# Editing a nanobody against a toxin-antitoxin repressor

Our target was the cytotoxic translational repressor of a toxin-antitoxin stability system.

Target sequence: MYQVRYSKKAQKQIKKLDKSVQRFLFSWIDKHIDGSDNPRQFGKGLTGNHAREWRYRIGDYRLICDIEDDKLIILALEFGHRRDIYK

Starting nanobody, numbered sequentially along the chain: DVQLQASGGGSVQAGGSLRLSCVASQNISSFTSVGWYRQVPGSQRERVALIVLEFPLYAGSVEGRFTISRDNAKNSIYLQMNNLKPEDSAVYYCRAIDSSQYWGQGTQVTVSS

The predicted pose of the binder on its target:
Amino acid sequence: MYQVRYSKKAQKQIKKLDKSVQRFLFSWIDKHIDGSDNPRQFGKGLTGNHAREWRYRIGDYRLICDIEDDKLIILALEFGHRRDIYK
Amino acid sequence: DVQLQASGGGSVQAGGSLRLSCVASQNISSFTSVGWYRQVPGSQRERVALIVLEFPLYAGSVEGRFTISRDNAKNSIYLQMNNLKPEDSAVYYCRAIDSSQYWGQGTQVTVSS
Repeated sequence: MYQVRYSKKAQKQIKKLDKSVQRFLFSWIDKHIDGSDNPRQFGKGLTGNHAREWRYRIGDYRLICDIEDDKLIILALEFGHRRDIYK
Repeated sequence: DVQLQASGGGSVQAGGSLRLSCVASQNISSFTSVGWYRQVPGSQRERVALIVLEFPLYAGSVEGRFTISRDNAKNSIYLQMNNLKPEDSAVYYCRAIDSSQYWGQGTQVTVSS
């Protein structure tokens, strides 16, 4: 099963958000992707220079990940409001 | 390489309490996720409790009864299990994540009715 890990950038972005948003994010990750056998069941692949990155929609927020199939790791790279991330 | 040593399992009657401990071989302050999982024979390992960036999350079946904590000064992760039920009987495993993931060996918890 895949397990979620957080980059330093993602950690910094998440810690700046209100605690209610952090609870929403972590509850969504816990329910839908952490411990999953199919991390691509939700979200969408990106294109262009970000073609190996995967994006999840979590309300008005976006989580950008690198899915490392060989390690069964979903690496959270960035998290932010949809207006601020990969427009 | 990080090694995790889990302990504190045992036998207890329903309604009882146990406290599991997991000691890491090195500093755990850098781990972004630490947690406890459990497994019964013939089933997949299931998440019990997790701390992600200091935010605790619990499986619905244990919420209100179990409390996860970490003590970075002692390089330790704890699971306080109260009001234990026979359904809580399993081998419990601790896990920690930084750039890699690490698992402890299991500790058996047996709850008799």

Every complex here was modeled, and every binding outcome is a prediction rather than a measurement.

## 1. L57→F/S99→D/Q101→D

We began with L57 in the binder's CDR2, which lay against target F26. In CDR3, S99 made a backbone hydrogen bond to target R5, and Q101 hydrogen-bonded to target Q3.

Relative to the start, these edits strengthened the predicted association and became our baseline. F57 covered target F26, S27 and D30, D99 kept the backbone bond, and D101 formed a salt bridge with target R5. Broader packing and complementary charge may both have helped.

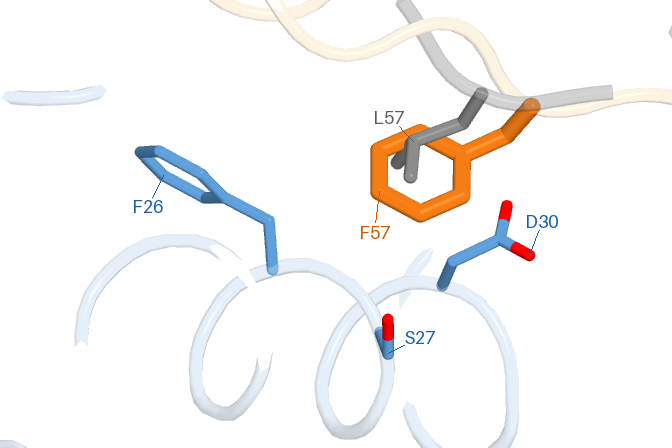
L57→F beside target F26, S27 and D30, with the old side chain gray, the new one orange and target residues blue. The close-ups each come from a single predicted structure, whose polar contacts are dashed; the description keeps to bonds found in a majority of the models.

## 2. F57→H/R95→S

Binder F57 rested on the helix bearing target F26, while R95 in CDR3 touched and hydrogen-bonded to target Q3.

The modeled interface after these edits was plausibly far less stable, and no reliable pose emerged. Histidine is more polar than phenylalanine and serine much shorter than arginine, so either contact could have suffered.

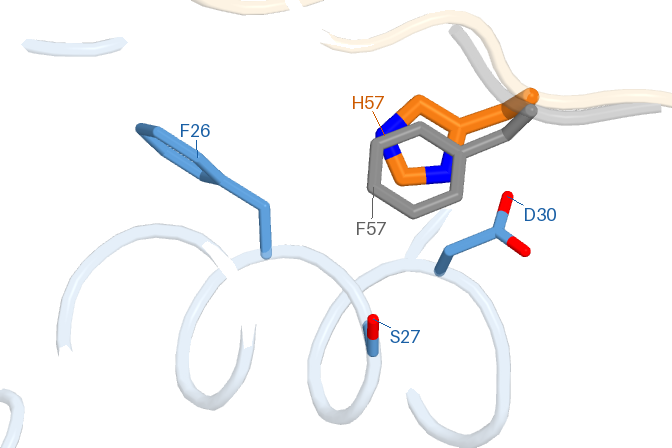
F57→H laid onto the earlier design's pose, with target F26, S27 and D30.

## 3. V52→L/F57→R/R95→N

This design changed the same two positions along with V52, a CDR2 residue nestled against target Y6 and F26.

It would seem that the edits left predicted affinity far lower. The binder's placement was uncertain, so we could only guess that leucine crowded the aromatic rings, arginine packed poorly, or asparagine fell short of target Q3.

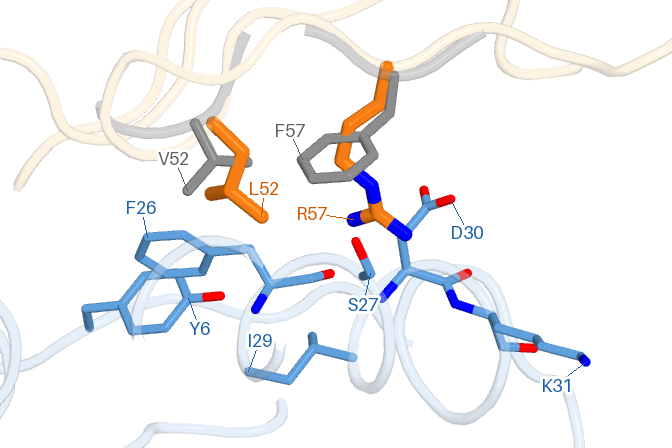
F57→R and V52→L laid onto the earlier design's pose, near target Y6, F26, S27 and D30.

## 4. F55→S/S100→N

In CDR2, F55 leaned on target Q22, R23 and F26. In CDR3, S100 only grazed target R5.

Compared with the baseline, the pair greatly weakened the predicted association and left no dependable pose. Losing the broad ring at 55 was the likelier cause, though that edit was not tested alone.

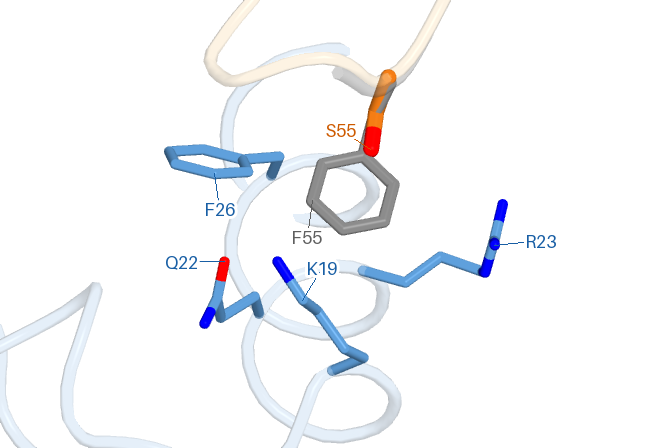
F55→S laid onto the earlier design's pose, with target K19, Q22, R23 and F26.

## 5. L53→E/F55→L

Here F55 changed together with its CDR2 neighbor L53, which contacted target K15 and F26.

The predicted interface was far less stable, with no convincing placement. You might expect glutamate to suit a nearby lysine, but burying a charge against target F26 is probably costly, and leucine at 55 lacked a flat aromatic face.

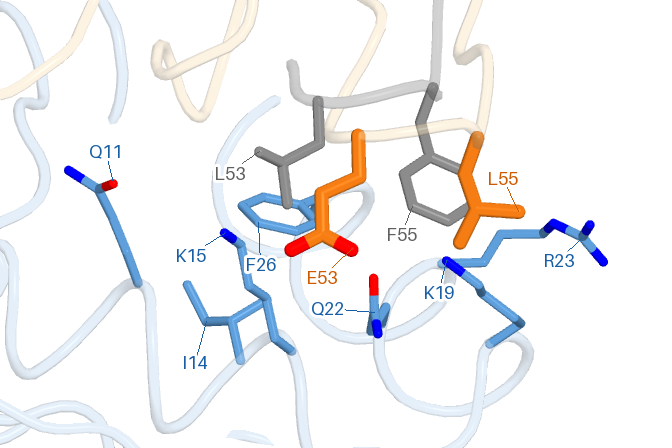
F55→L and L53→E among target Q11, I14, K15, Q22, R23 and F26.

## 6. F55→Y/F57→K

These two binder phenylalanines shared target F26, with F55 also reaching target Q22 and R23, and F57 target S27 and D30.

Predicted affinity appeared to end up far lower, and the pose was unresolved. Tyrosine retained a ring whereas lysine traded one for a flexible, charged chain, which cast more suspicion on position 57.

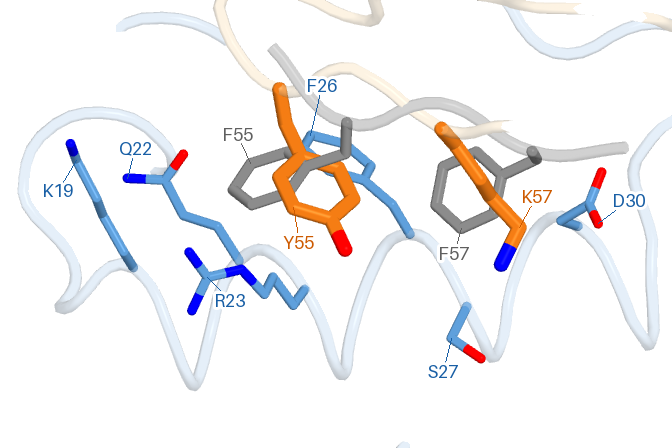
F55→Y and F57→K along target Q22, R23, F26, S27 and D30.

## 7. S33→T/L50→H

Binder S33, in CDR1, had no lasting contact with the target, and L50, in CDR2, just brushed target D34.

Against the baseline, these edits strengthened the predicted association, so we carried both forward. H50 hydrogen-bonded to target D30, while T33 still made no consistent contact and binder R95 lost its packing on target Q3. A polar partner for that aspartate plausibly explained the gain, although an indirect effect of T33 remained possible.

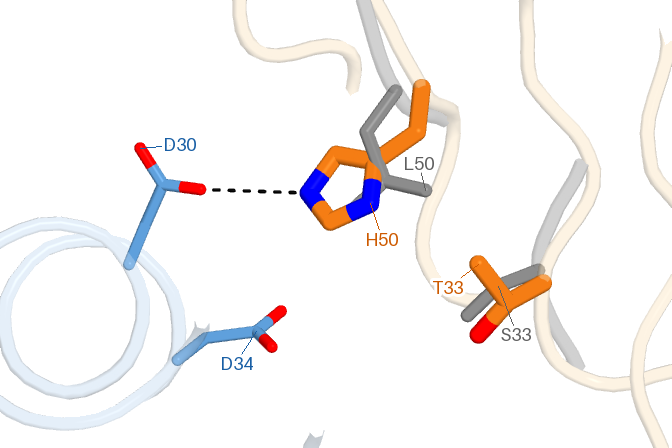
L50→H and S33→T, with target D30 and D34.

## 8. T32→R/F55→S

In CDR1, T32 touched target Y6 and hydrogen-bonded to target Q11. Binder F55 now spanned target K19, Q22, R23 and F26.

The interface after this pair was predicted to be far less stable, and no trustworthy pose was found. Serine again removed the ring at 55, and arginine may have been too large for threonine's place.

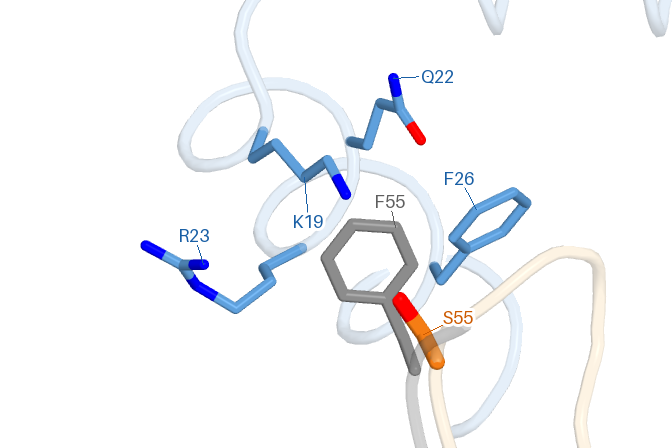
F55→S beside target K19, Q22, R23 and F26.

## 9. L53→H/P56→Q/F57→R

All three edits fell in CDR2. L53 met target K15 and F26, P56 had no persistent contact, and F57 covered target F26, S27 and D30.

It seemed that the trio left predicted affinity far lower, without a settled pose. Polar replacements probably suited target F26 poorly, and removing proline may have loosened the loop.

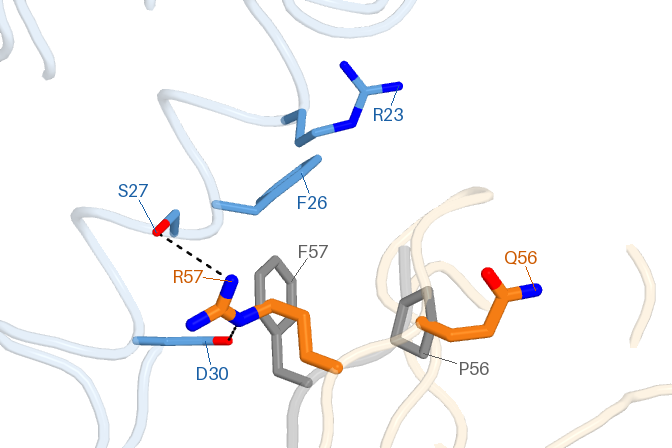
F57→R and P56→Q near target R23, F26, S27 and D30.

## 10. L53→Y/D98→E

Binder L53 still sat against target K15 and F26, while D98 in CDR3 formed a salt bridge with target K8.

Relative to the baseline, the edits sharply weakened the predicted association. Y53 contacted target I14 and F26, E98 lost the bridge and merely skimmed target Q11, and binder V52 came off target Y6. Tyrosine's hydroxyl may have fitted badly, or the longer acid may have misplaced its charge.

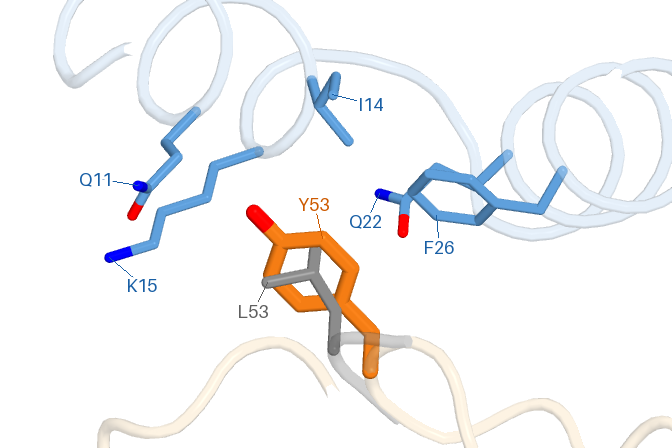
L53→Y among target Q11, I14, K15, Q22 and F26.

## 11. I97→P/D101→T

Both CDR3 residues engaged target R5, I97 by packing and D101 through a salt bridge.

The modeled interface was plausibly less stable afterward. P97 scarcely reached the arginine, T101 had no regular contact, and binder D98 lost its bridge to target K8. The loop had apparently surrendered both nonpolar contact and charge pairing.

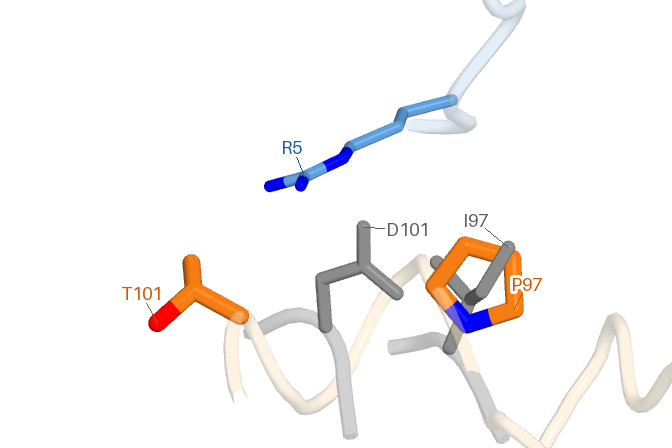
I97→P and D101→T beside target R5.

## 12. T32→P/L53→E

Binder T32 contacted target Y6 and hydrogen-bonded to target Q11, and L53 lay on target K15 and F26.

These edits appeared to leave predicted affinity much lower. P32 touched target Q11 but, lacking a hydroxyl, lost the hydrogen bond. E53 met only target F26, with no bridge to target K15, suggesting an uncompensated charge in a greasy spot.

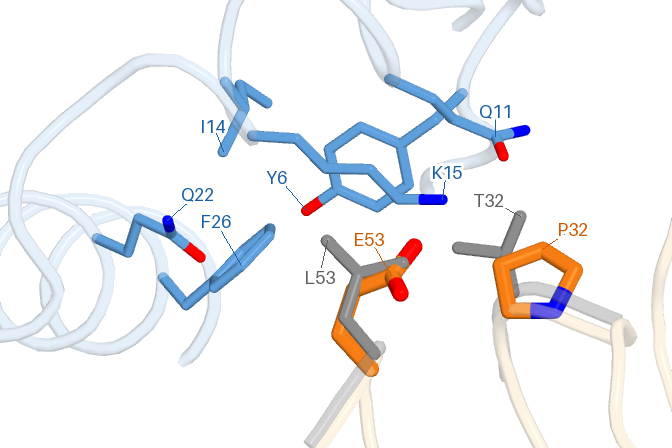
L53→E and T32→P near target Y6, Q11, I14, K15 and F26.

## 13. L53→F/F55→Y

We returned to binder L53, on target K15 and F26, and F55, on target K19, Q22, R23 and F26.

Compared with the baseline, the pair strengthened the predicted association and became the new baseline. F53 reached target Y6, Q11, I14, K15 and F26. Y55 kept most of the old packing and added hydrogen bonds to target Q22 and the backbone of target K19. Binder R95 and I97 also gained packing on target Q3.

Fuller packing and a well-partnered hydroxyl may both have contributed. Tyrosine at 55 had also appeared in design 6, suggesting that the trouble there came from lysine at 57, or that tyrosine needed these newer neighbors.

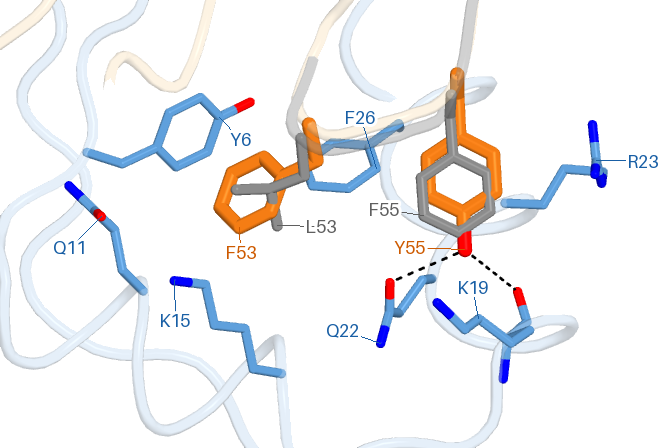
F55→Y and L53→F with target Y6, Q11, K15, K19, Q22, R23 and F26.

## 14. H50→L/I97→Q

Binder H50 hydrogen-bonded to target D30, and I97 rested against target Q3 and R5.

The predicted interface after these edits was less stable. L50 only brushed target D34, and Q97 retained just target R5. Binder F53 left target Y6, and R95 traded its bond to target Q3 for one to the backbone of target V4. New contacts from binder R47 to the target D30 backbone and W103 to target Q3 apparently did not compensate.

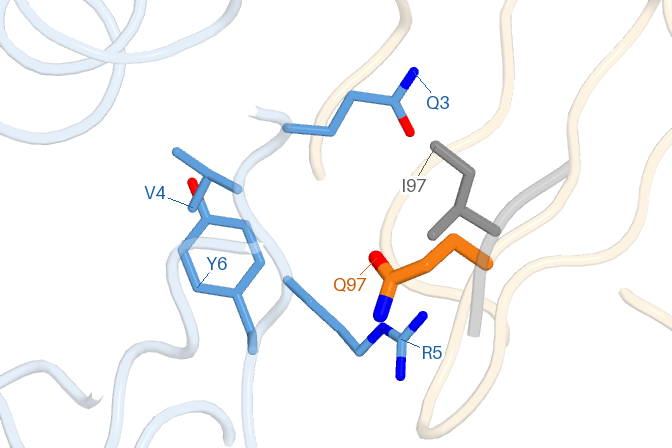
I97→Q beside target Q3, V4, R5 and Y6.

## 15. V52→F/E54→D/I97→T

Binder V52 adjoined target Y6 and F26, E54 in CDR2 formed a salt bridge with target K19, and I97 contacted target Q3 and R5.

It would seem that these edits left predicted affinity far lower, with no credible pose. As in design 3, a larger residue at 52 may have been crowded, though shortening the other two side chains could also have broken contacts.

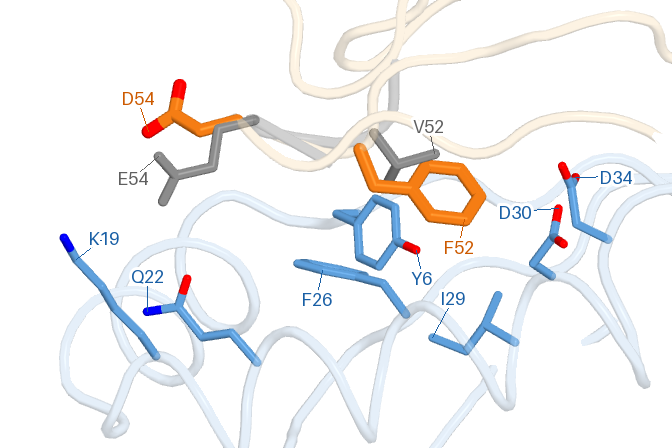
V52→F and E54→D near target Y6, K19, Q22 and F26.

## 16. F53→M/Y55→L/I97→R

Binder F53 stretched from target Y6 to F26, Y55 packed along the helix while hydrogen-bonding to target K19 and Q22, and I97 lay on target Q3 and R5.

Relative to the baseline, the edits greatly weakened the predicted association. M53 lost target Y6, and L55 kept its packing without the hydrogen bonds. R97 bridged to target D34 but brought positive charge close to target R5, which lost its bridge to binder D101. Those losses probably outweighed new backbone bonds from binder P56 and D98.

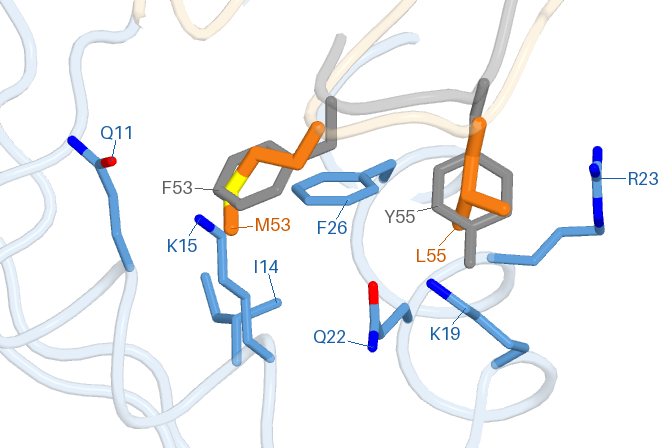
F53→M and Y55→L among target Q11, I14, K15, K19, Q22, R23 and F26.

## 17. R95→I/D98→T

Binder R95 touched and hydrogen-bonded to target Q3, whereas D98 by now only grazed target R5.

The modeled interface was plausibly less stable after this pair. I95 made no sustained contact, T98 remained marginal, and binder I97 slipped off target Q3. Losing the hold on that glutamine was the likeliest explanation.

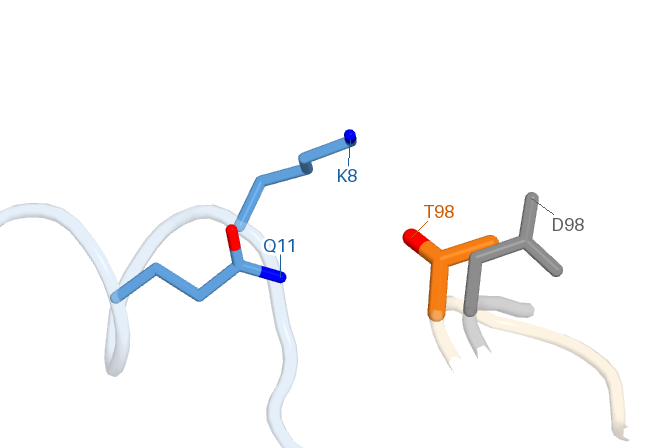
D98→T with target K8 and Q11.

## What the target wanted

The best overall was design 13, which combined S33→T/L50→H/L53→F/F55→Y/L57→F/S99→D/Q101→D. It was predicted to bind far better than the start, with a confidently modeled interface.

Final sequence: DVQLQASGGGSVQAGGSLRLSCVASQNISSFTTVGWYRQVPGSQRERVAHIVFEYPFYAGSVEGRFTISRDNAKNSIYLQMNNLKPEDSAVYYCRAIDDSDYWGQGTQVTVSS

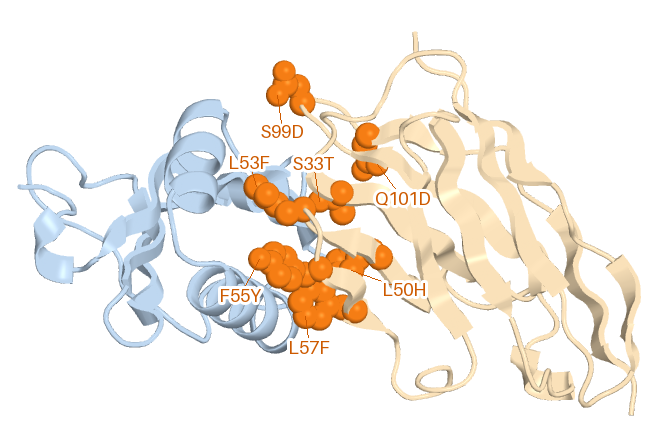
The whole final complex, with the target pale blue, the binder pale orange and side chains differing from the start as orange spheres.

Because edits always came in groups, our lessons about single positions are inferences. The predictions favored a CDR2 wrapped around target F26, with compact valine at 52, phenylalanines at 53 and 57, and a tyrosine at 55 that could hydrogen-bond to target K19 and Q22.

Around that core, they favored matched polar partners: binder H50 for target D30, framework R47 for target D30 and D34, and binder E54 for target K19, with a small threonine at 32 beside target Q11. On the target's strand, they favored binder R95 bonding to Q3, I97 covering Q3 and R5, and D99 and D101 holding R5 by a backbone bond and a salt bridge.

The predictions argued against charged or more polar residues at binder positions 53 and 57, losing the ring at 55, extra bulk at 52, shortening R95, and placing positive charge beside target R5.